The starting design was a 74-residue helical minibinder that laid its second helix across a helix and neighbouring strands of the target, a DUF3846 domain-containing protein from Leifsonia.

Target sequence: MIITGVRIDLDNTLCAVKLDNTSDSQRAAGIRDQVESAQPYALRFADGIEVWIDDEGPYRSERNHLLAAMVRKAYPEWSEPIHGRGLFLGVDPTDGTPTSLTTEQQIAVVTAWREASVEPTPVAVTAH

Starting design: MYKFYFEDEELQELYDQAAEAVLARYGNNELLYDAYMEVLYMHYQYFQENGTDTPEQREDALQDARDALAYLRR

Predicted complex (target, then binder):
Amino acid sequence: MIITGVRIDLDNTLCAVKLDNTSDSQRAAGIRDQVESAQPYALRFADGIEVWIDDEGPYRSERNHLLAAMVRKAYPEWSEPIHGRGLFLGVDPTDGTPTSLTTEQQIAVVTAWREASVEPTPVAVTAH
Amino acid sequence: MYKFYFEDEELQELYDQAAEAVLARYGNNELLYDAYMEVLYMHYQYFQENGTDTPEQREDALQDARDALAYLRR
Repeated sequence: MIITGVRIDLDNTLCAVKLDNTSDSQRAAGIRDQVESAQPYALRFADGIEVWIDDEGPYRSERNHLLAAMVRKAYPEWSEPIHGRGLFLGVDPTDGTPTSLTTEQQIAVVTAWREASVEPTPVAVTAH
Repeated sequence: MYKFYFEDEELQELYDQAAEAVLARYGNNELLYDAYMEVLYMHYQYFQENGTDTPEQREDALQDARDALAYLRR
């Protein structure tokens, strides 16, 4: 059994990923592997979509500015930096179990990714 | 630019049909056209990197293409 997700990497690339869903344990191991975290946690990103990110702490990998921008659009009050890879998965509304992203959900993630990419650098050109 | 190449003729046909369906449905909306083509392309890249040589890999690739095509033709 395979579920499909979308991973946003530090180089701003977007990748399809497939996780072993034969058991809860194998799915959880796949999420840890894809996020590169011993204890990843999920944020609700949109209807039926969650994003798995590395757990907190000042000693994370590099900041993922694009992923943080995507999350802040979903959570305007989000103030914390996000580090490392982000793994987007679907979520079953009845029990919270991670699921495949549907095609529509993958479109939503890609659209958010493209929108954040178009406004990439918070630094750059400020109006005078 | 989104180009797909598979040695497997069935996969090639499905991806050609999916790309054609994206163009037919969203060709007049650049934002949606690009988003749908990116989804198709990221799946294509997954299989170019991981392969379609085993029966399981091939079936996964066929299923992804069929799901995309079914969605585009809804």

Binder Y36, E38 and V39 rested on the target helix, M42 and Y46 reached the strands, and D34 and D64 formed salt bridges with target R114 and K18, respectively. All structures and effects on binding here were computed, so they are plausible estimates rather than measurements. Each candidate was compared with the parent sequence, the best design up to that point. Residues belong to the binder unless marked as the target's.

## Candidate 1

In Y46->R/D60->E/D64->E, the original tyrosine lay against target A16 and K18, D64 paired with that lysine, and D60 had no lasting contact. The candidate was far inferior by the score. R46 and E64 retained the contacts, and E60 grazed target K18. Placing a positive arginine beside the lysine may have been costly.

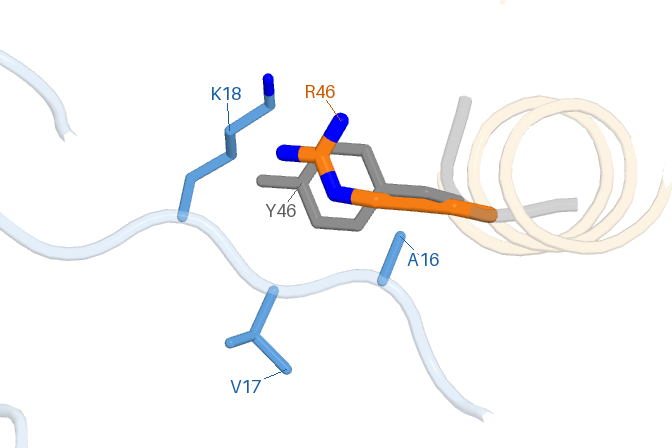
Y46->R beside target A16, V17 and K18, with the old side chain gray, the new one orange and target residues blue. Throughout, dashed lines are the polar contacts of just the one model drawn; only those that persist from model to model count as bonds in the text.

## Candidate 2

D34->L/M42->I/Q63->E replaced the acid paired with target R114, a methionine touching target V6, L14, A16 and Q106, and a glutamine outside the interface. Superior by the score, this became the parent sequence. I42 settled on target L14, C15 and A16, while E38 took over the salt bridge to target R114, which L34 only brushed. The branched isoleucine plausibly suited the nonpolar strand surface, though its effect was not isolated.

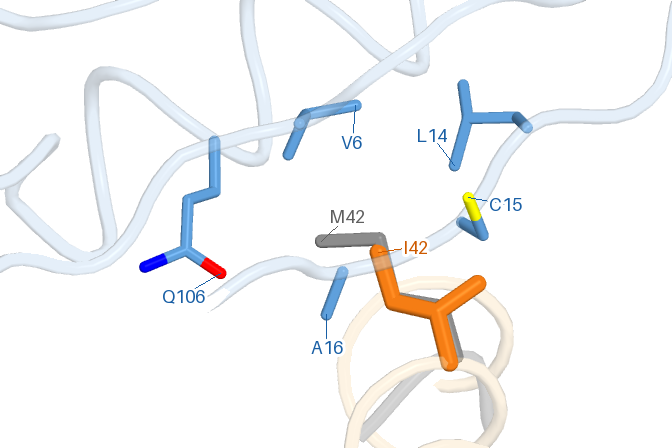
M42->I among target V6, L14, C15, A16 and Q106.

## Candidate 3

Y36->V/I42->F altered the residues covering target I107 and target L14 to A16, respectively. By the score, the pair was far inferior. The binder shifted: V36 still met target I107, but F42 kept only target A16, and E38 left target W113. The phenyl ring was perhaps too bulky for the strand site.

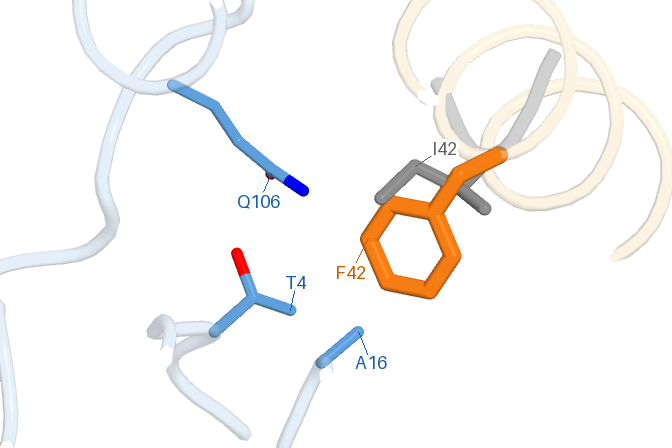
I42->F near target T4, A16 and Q106, with the old binder laid onto the new pose.

## Candidate 4

Before Y2->W/E38->K, Y2 skimmed target R114, while E38 paired with it and lay on target V110 and W113. The result was greatly inferior by the score. The binder sat differently, with W2 free and K38 hydrogen-bonded to the backbone of target L14. Reversing a charge beside the target arginine probably disfavored the earlier arrangement.

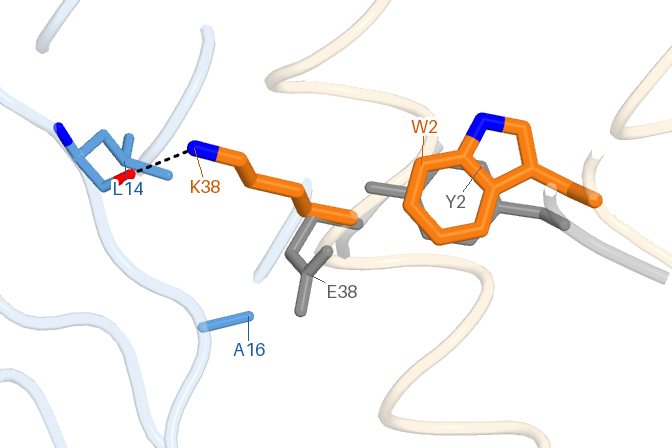
E38->K/Y2->W with target L14 and A16, the old binder overlaid on the new pose.

## Candidate 5

A35->F/E38->M/D64->V enlarged an alanine touching target I107 and removed the acids paired with target R114 and K18. This proved far inferior by the score. In a different pose, F35 occupied target V6, L14, A16 and V110, and M38 met target Q106, I107 and V110. Added bulk and lost salt bridges could both have driven the rearrangement.

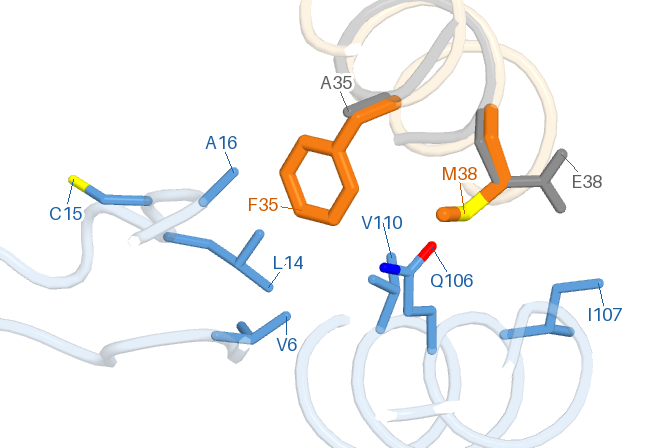
A35->F/E38->M with target V6, L14, A16, I107 and V110, the old binder overlaid on the new pose.

## Candidate 6

E38->M/Y46->A changed the partner of target R114 and the ring spanning target A16, V17 and K18. The score placed it far below the parent sequence. M38 still covered target V110 and W113 but could form no salt bridge, and A46 scarcely reached target A16. A new pairing of D60 with target K18 apparently did not compensate.

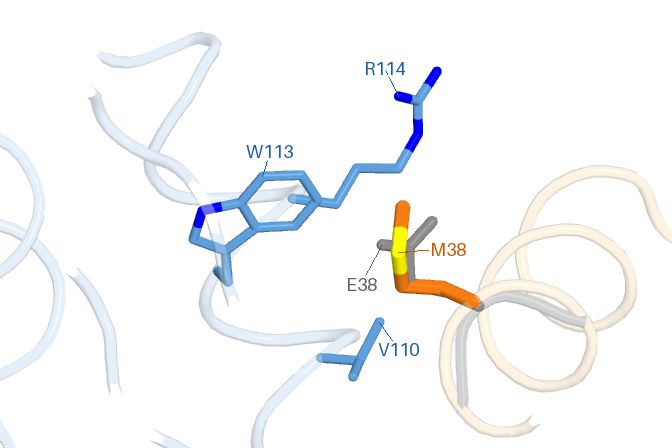
E38->M beside target V110, W113 and R114.

## Candidate 7

L34->I/Y46->F exchanged the leucine grazing target R114 and removed the hydroxyl from the ring over target A16 to K18. It was inferior by the score. I34 rested on target R114, which lost its bridge to E38, and F46 no longer reached target V17. Either loss might have mattered.

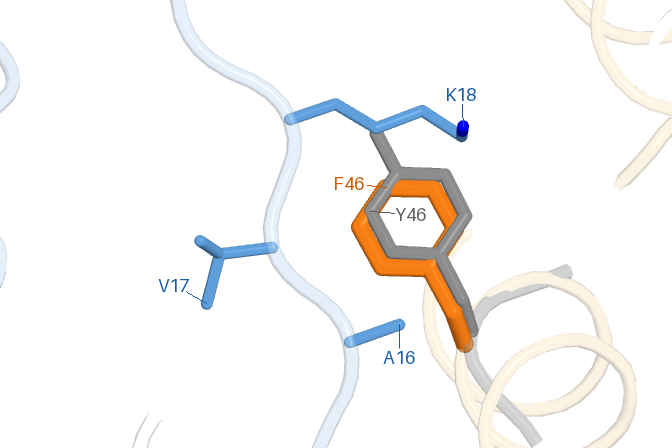
Y46->F against target A16, V17 and K18.

## Candidate 8

L34->F/I42->V enlarged the same leucine near target R114 and shortened the isoleucine on target L14, C15 and A16. This candidate was also inferior by the score. V42 kept those partners and F34 leaned on the arginine, but the E38 salt bridge disappeared and A35 left target I107. Valine may also have filled the strand site less completely.

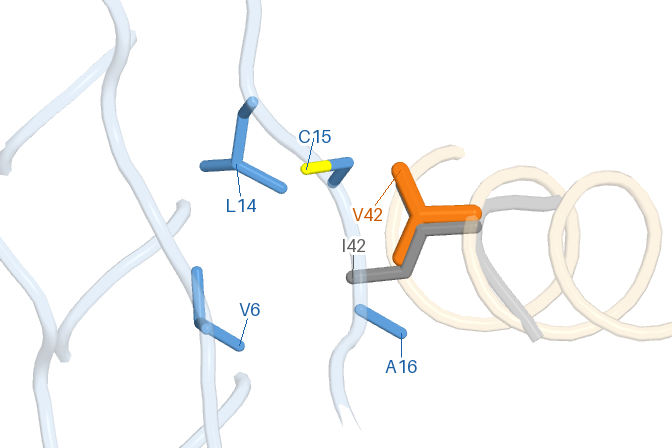
I42->V among target V6, L14, C15 and A16.

## Candidate 9

Of the residues changed in M37->Y/I42->L/Q57->E, only I42 had steady partners, target L14 to A16. The outcome was far inferior by the score. The binder moved and L42 held only target L14, while Y37 and E57 stayed unengaged. Since leucine and isoleucine are isomers, branching may have mattered as well as size, although indirect effects of the other mutations remained possible.

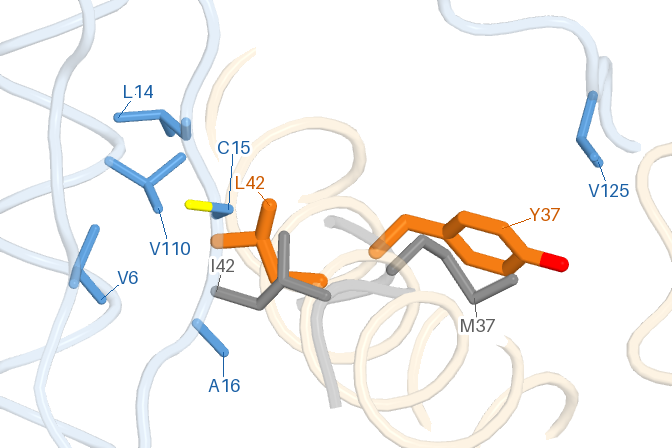
I42->L/M37->Y with target V6, L14, C15, A16 and V110.

## Candidate 10

A35->V/E38->K/I42->W altered contacts with target I107, target R114 and the target strand, respectively. It was far inferior by the score, and no reliable placement emerged from which to read contacts. Charge repulsion at position 38 and crowding at 42 were reasonable suspects.

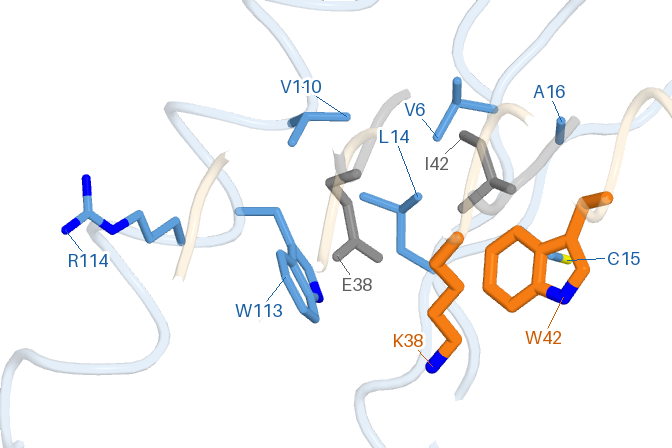
I42->W/E38->K with target L14, A16, V110, W113 and R114.

## Candidate 11

In A35->K/H43->Y/F47->E, the alanine had touched target I107, the histidine had hydrogen-bonded to target Q106, and the phenylalanine had rested on target K18. By the score it was greatly inferior. The binder could not be positioned with confidence, possibly because three contacts along one helix were disturbed together.

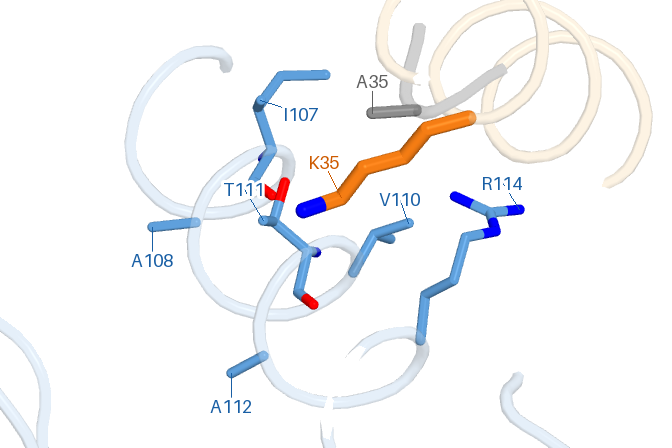
A35->K near target I107, V110, T111 and R114, with the variant laid onto the earlier pose.

## Candidate 12

L34->Y/Y71->V replaced the leucine brushing target R114 and the tyrosine on target T103 and E104. The candidate was superior by the score, and both mutations were carried forward. Y34 lay against target R114, V71 kept its predecessor's contacts, L31 reached target T111, and D60 paired with target K18. These gains seemingly outweighed losing the E38 salt bridge and the contact of A35 with target I107.

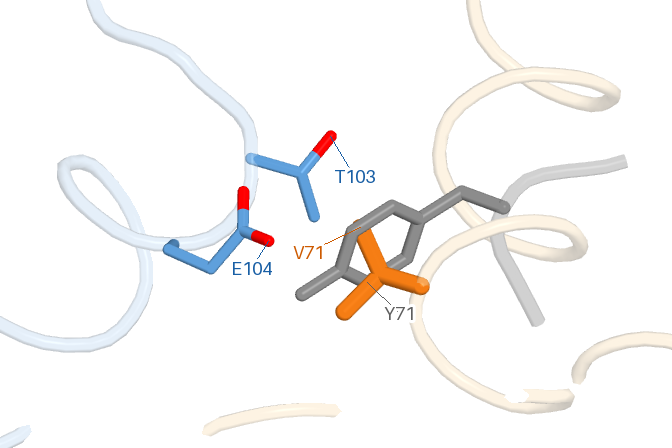
Y71->V beside target T103 and E104.

## Candidate 13

V39->D/D67->L/V71->D changed a valine seated on target Q106, I107 and V110, an aspartate skimming target T103, and a valine on target T103 and E104. It came out far inferior by the score, with no dependable pose. Burying D39 against nonpolar residues would be expected to cost hydration, and target E104 may have repelled D71.

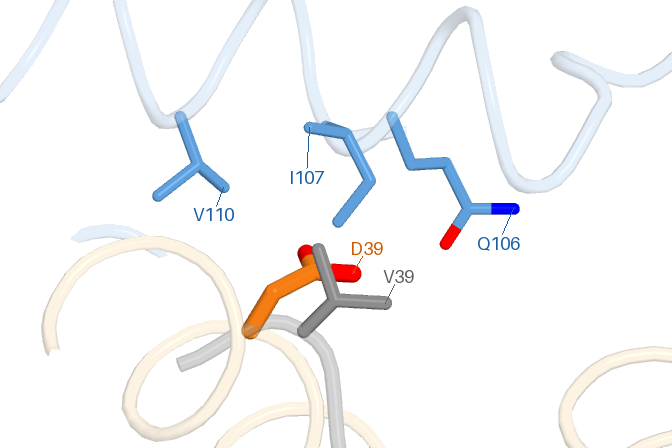
V39->D near target Q106, I107 and V110, with the variant laid onto the earlier pose.

## Candidate 14

N28->D/Y36->A/V71->F involved an unengaged loop residue, the ring on target I107, and the valine on target T103 and E104. It was superior by the score and became the parent sequence. A36 still touched target I107, now joined by F71 and Y26, and A35 reached target V110, although the D60 salt bridge was lost. Removing one ring may have made room for two others.

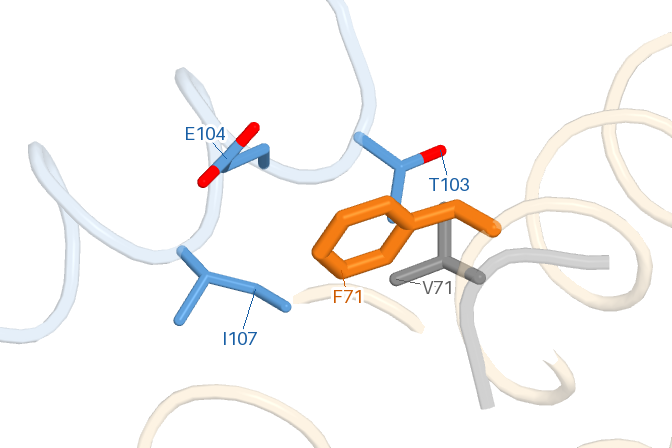
V71->F beside target T103, E104 and I107.

## Candidate 15

Y34->H/A35->D replaced the ring on target R114 and the alanine on target V110 and T111. The score was essentially unchanged, and the parent sequence stayed. H34 lost contact, whereas D35 hydrogen-bonded to target T111 and formed a salt bridge with target R114. These gains perhaps balanced the lost packing, including that of F71 on target I107.

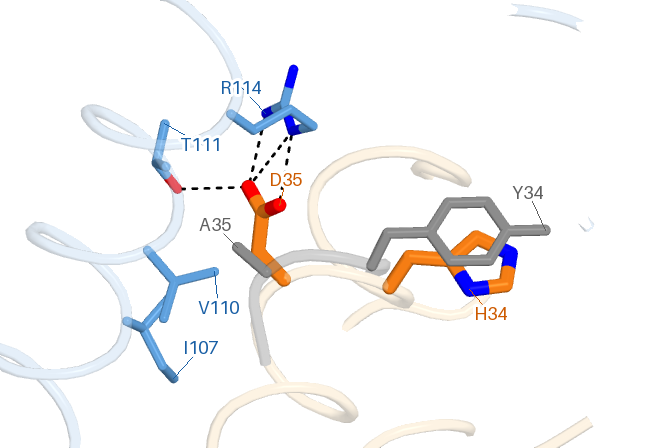
A35->D/Y34->H with target I107, V110, T111 and R114.

## Candidate 16

V39->T/F71->Y introduced hydroxyls at two residues touching target I107. The candidate was about level by the score and was not kept. Y71 preserved the ring's contacts, while T39 gave up target Q106 and V110, and Y26 left target I107. The contacts did not explain why these losses were tolerated.

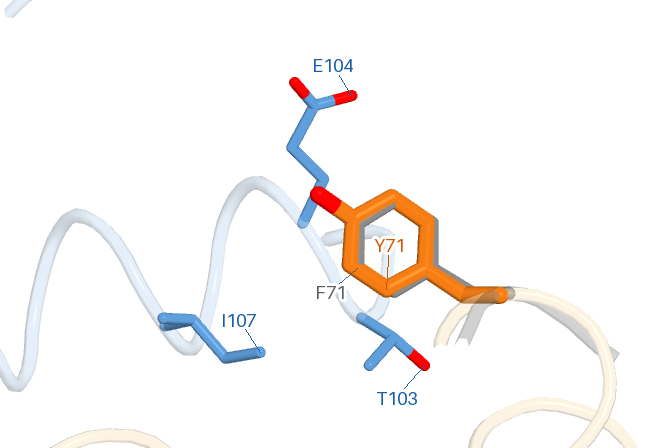
F71->Y against target T103, E104 and I107.

## Candidate 17

A36->V/Y46->Q changed the alanine on target I107 and the tyrosine on target A16 and K18. By the score, this was far inferior. The binder shifted, with V36 still on target I107, Q46 just grazing target T4, and both Y26 and L31 losing contacts. Removal of the ring or crowding by the branched valine could have been responsible.

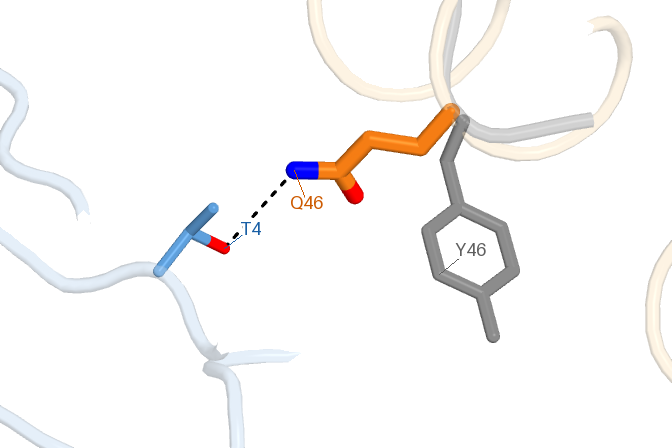
Y46->Q near target T4, with the old binder laid onto the new pose.

## What the predictions favored

Candidate 14 was the best overall, far superior to the start by the score and with a confidently predicted interface. Its net mutations were N28->D/D34->Y/Y36->A/M42->I/Q63->E/Y71->F.

Final design: MYKFYFEDEELQELYDQAAEAVLARYGDNELLYYAAMEVLYIHYQYFQENGTDTPEQREDALEDARDALAFLRR

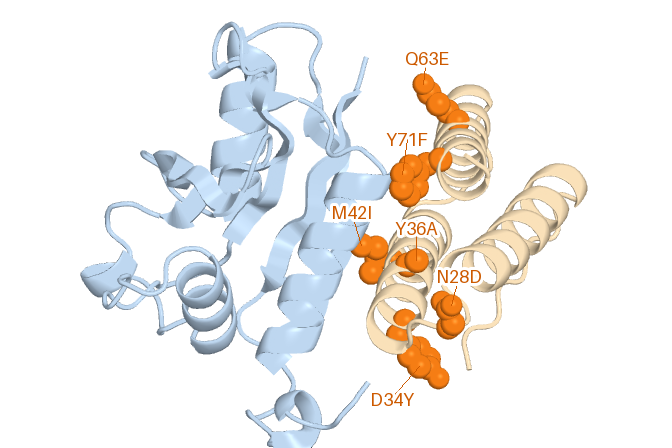
The final complex, with the target pale blue, the binder pale orange and side chains that differ from the start as orange spheres.

The predictions favored a closely fitted, largely nonpolar center: isoleucine at 42 on target V6 and L14 to A16, and a small uncharged residue at 39 against target I107. Alanine at 36 worked together with rings at 26 and 71 around that same target isoleucine.

At the rim, they favored tyrosine at 46 over target A16 and K18, glutamate at 38 beside target V110 and W113, and a partner for target R114, either tyrosine at 34 or aspartate at 35. The best model also held a hydrogen bond from H43 to target Q106, and salt bridges from D64 and R74 to target K18 and E104.

Because mutations came in groups, the warnings were inferences. The predictions argued against aromatic, shorter or differently branched residues at 42, replacing Y46, lysine or methionine at 38, large side chains at 35, and acids at 39 and 71.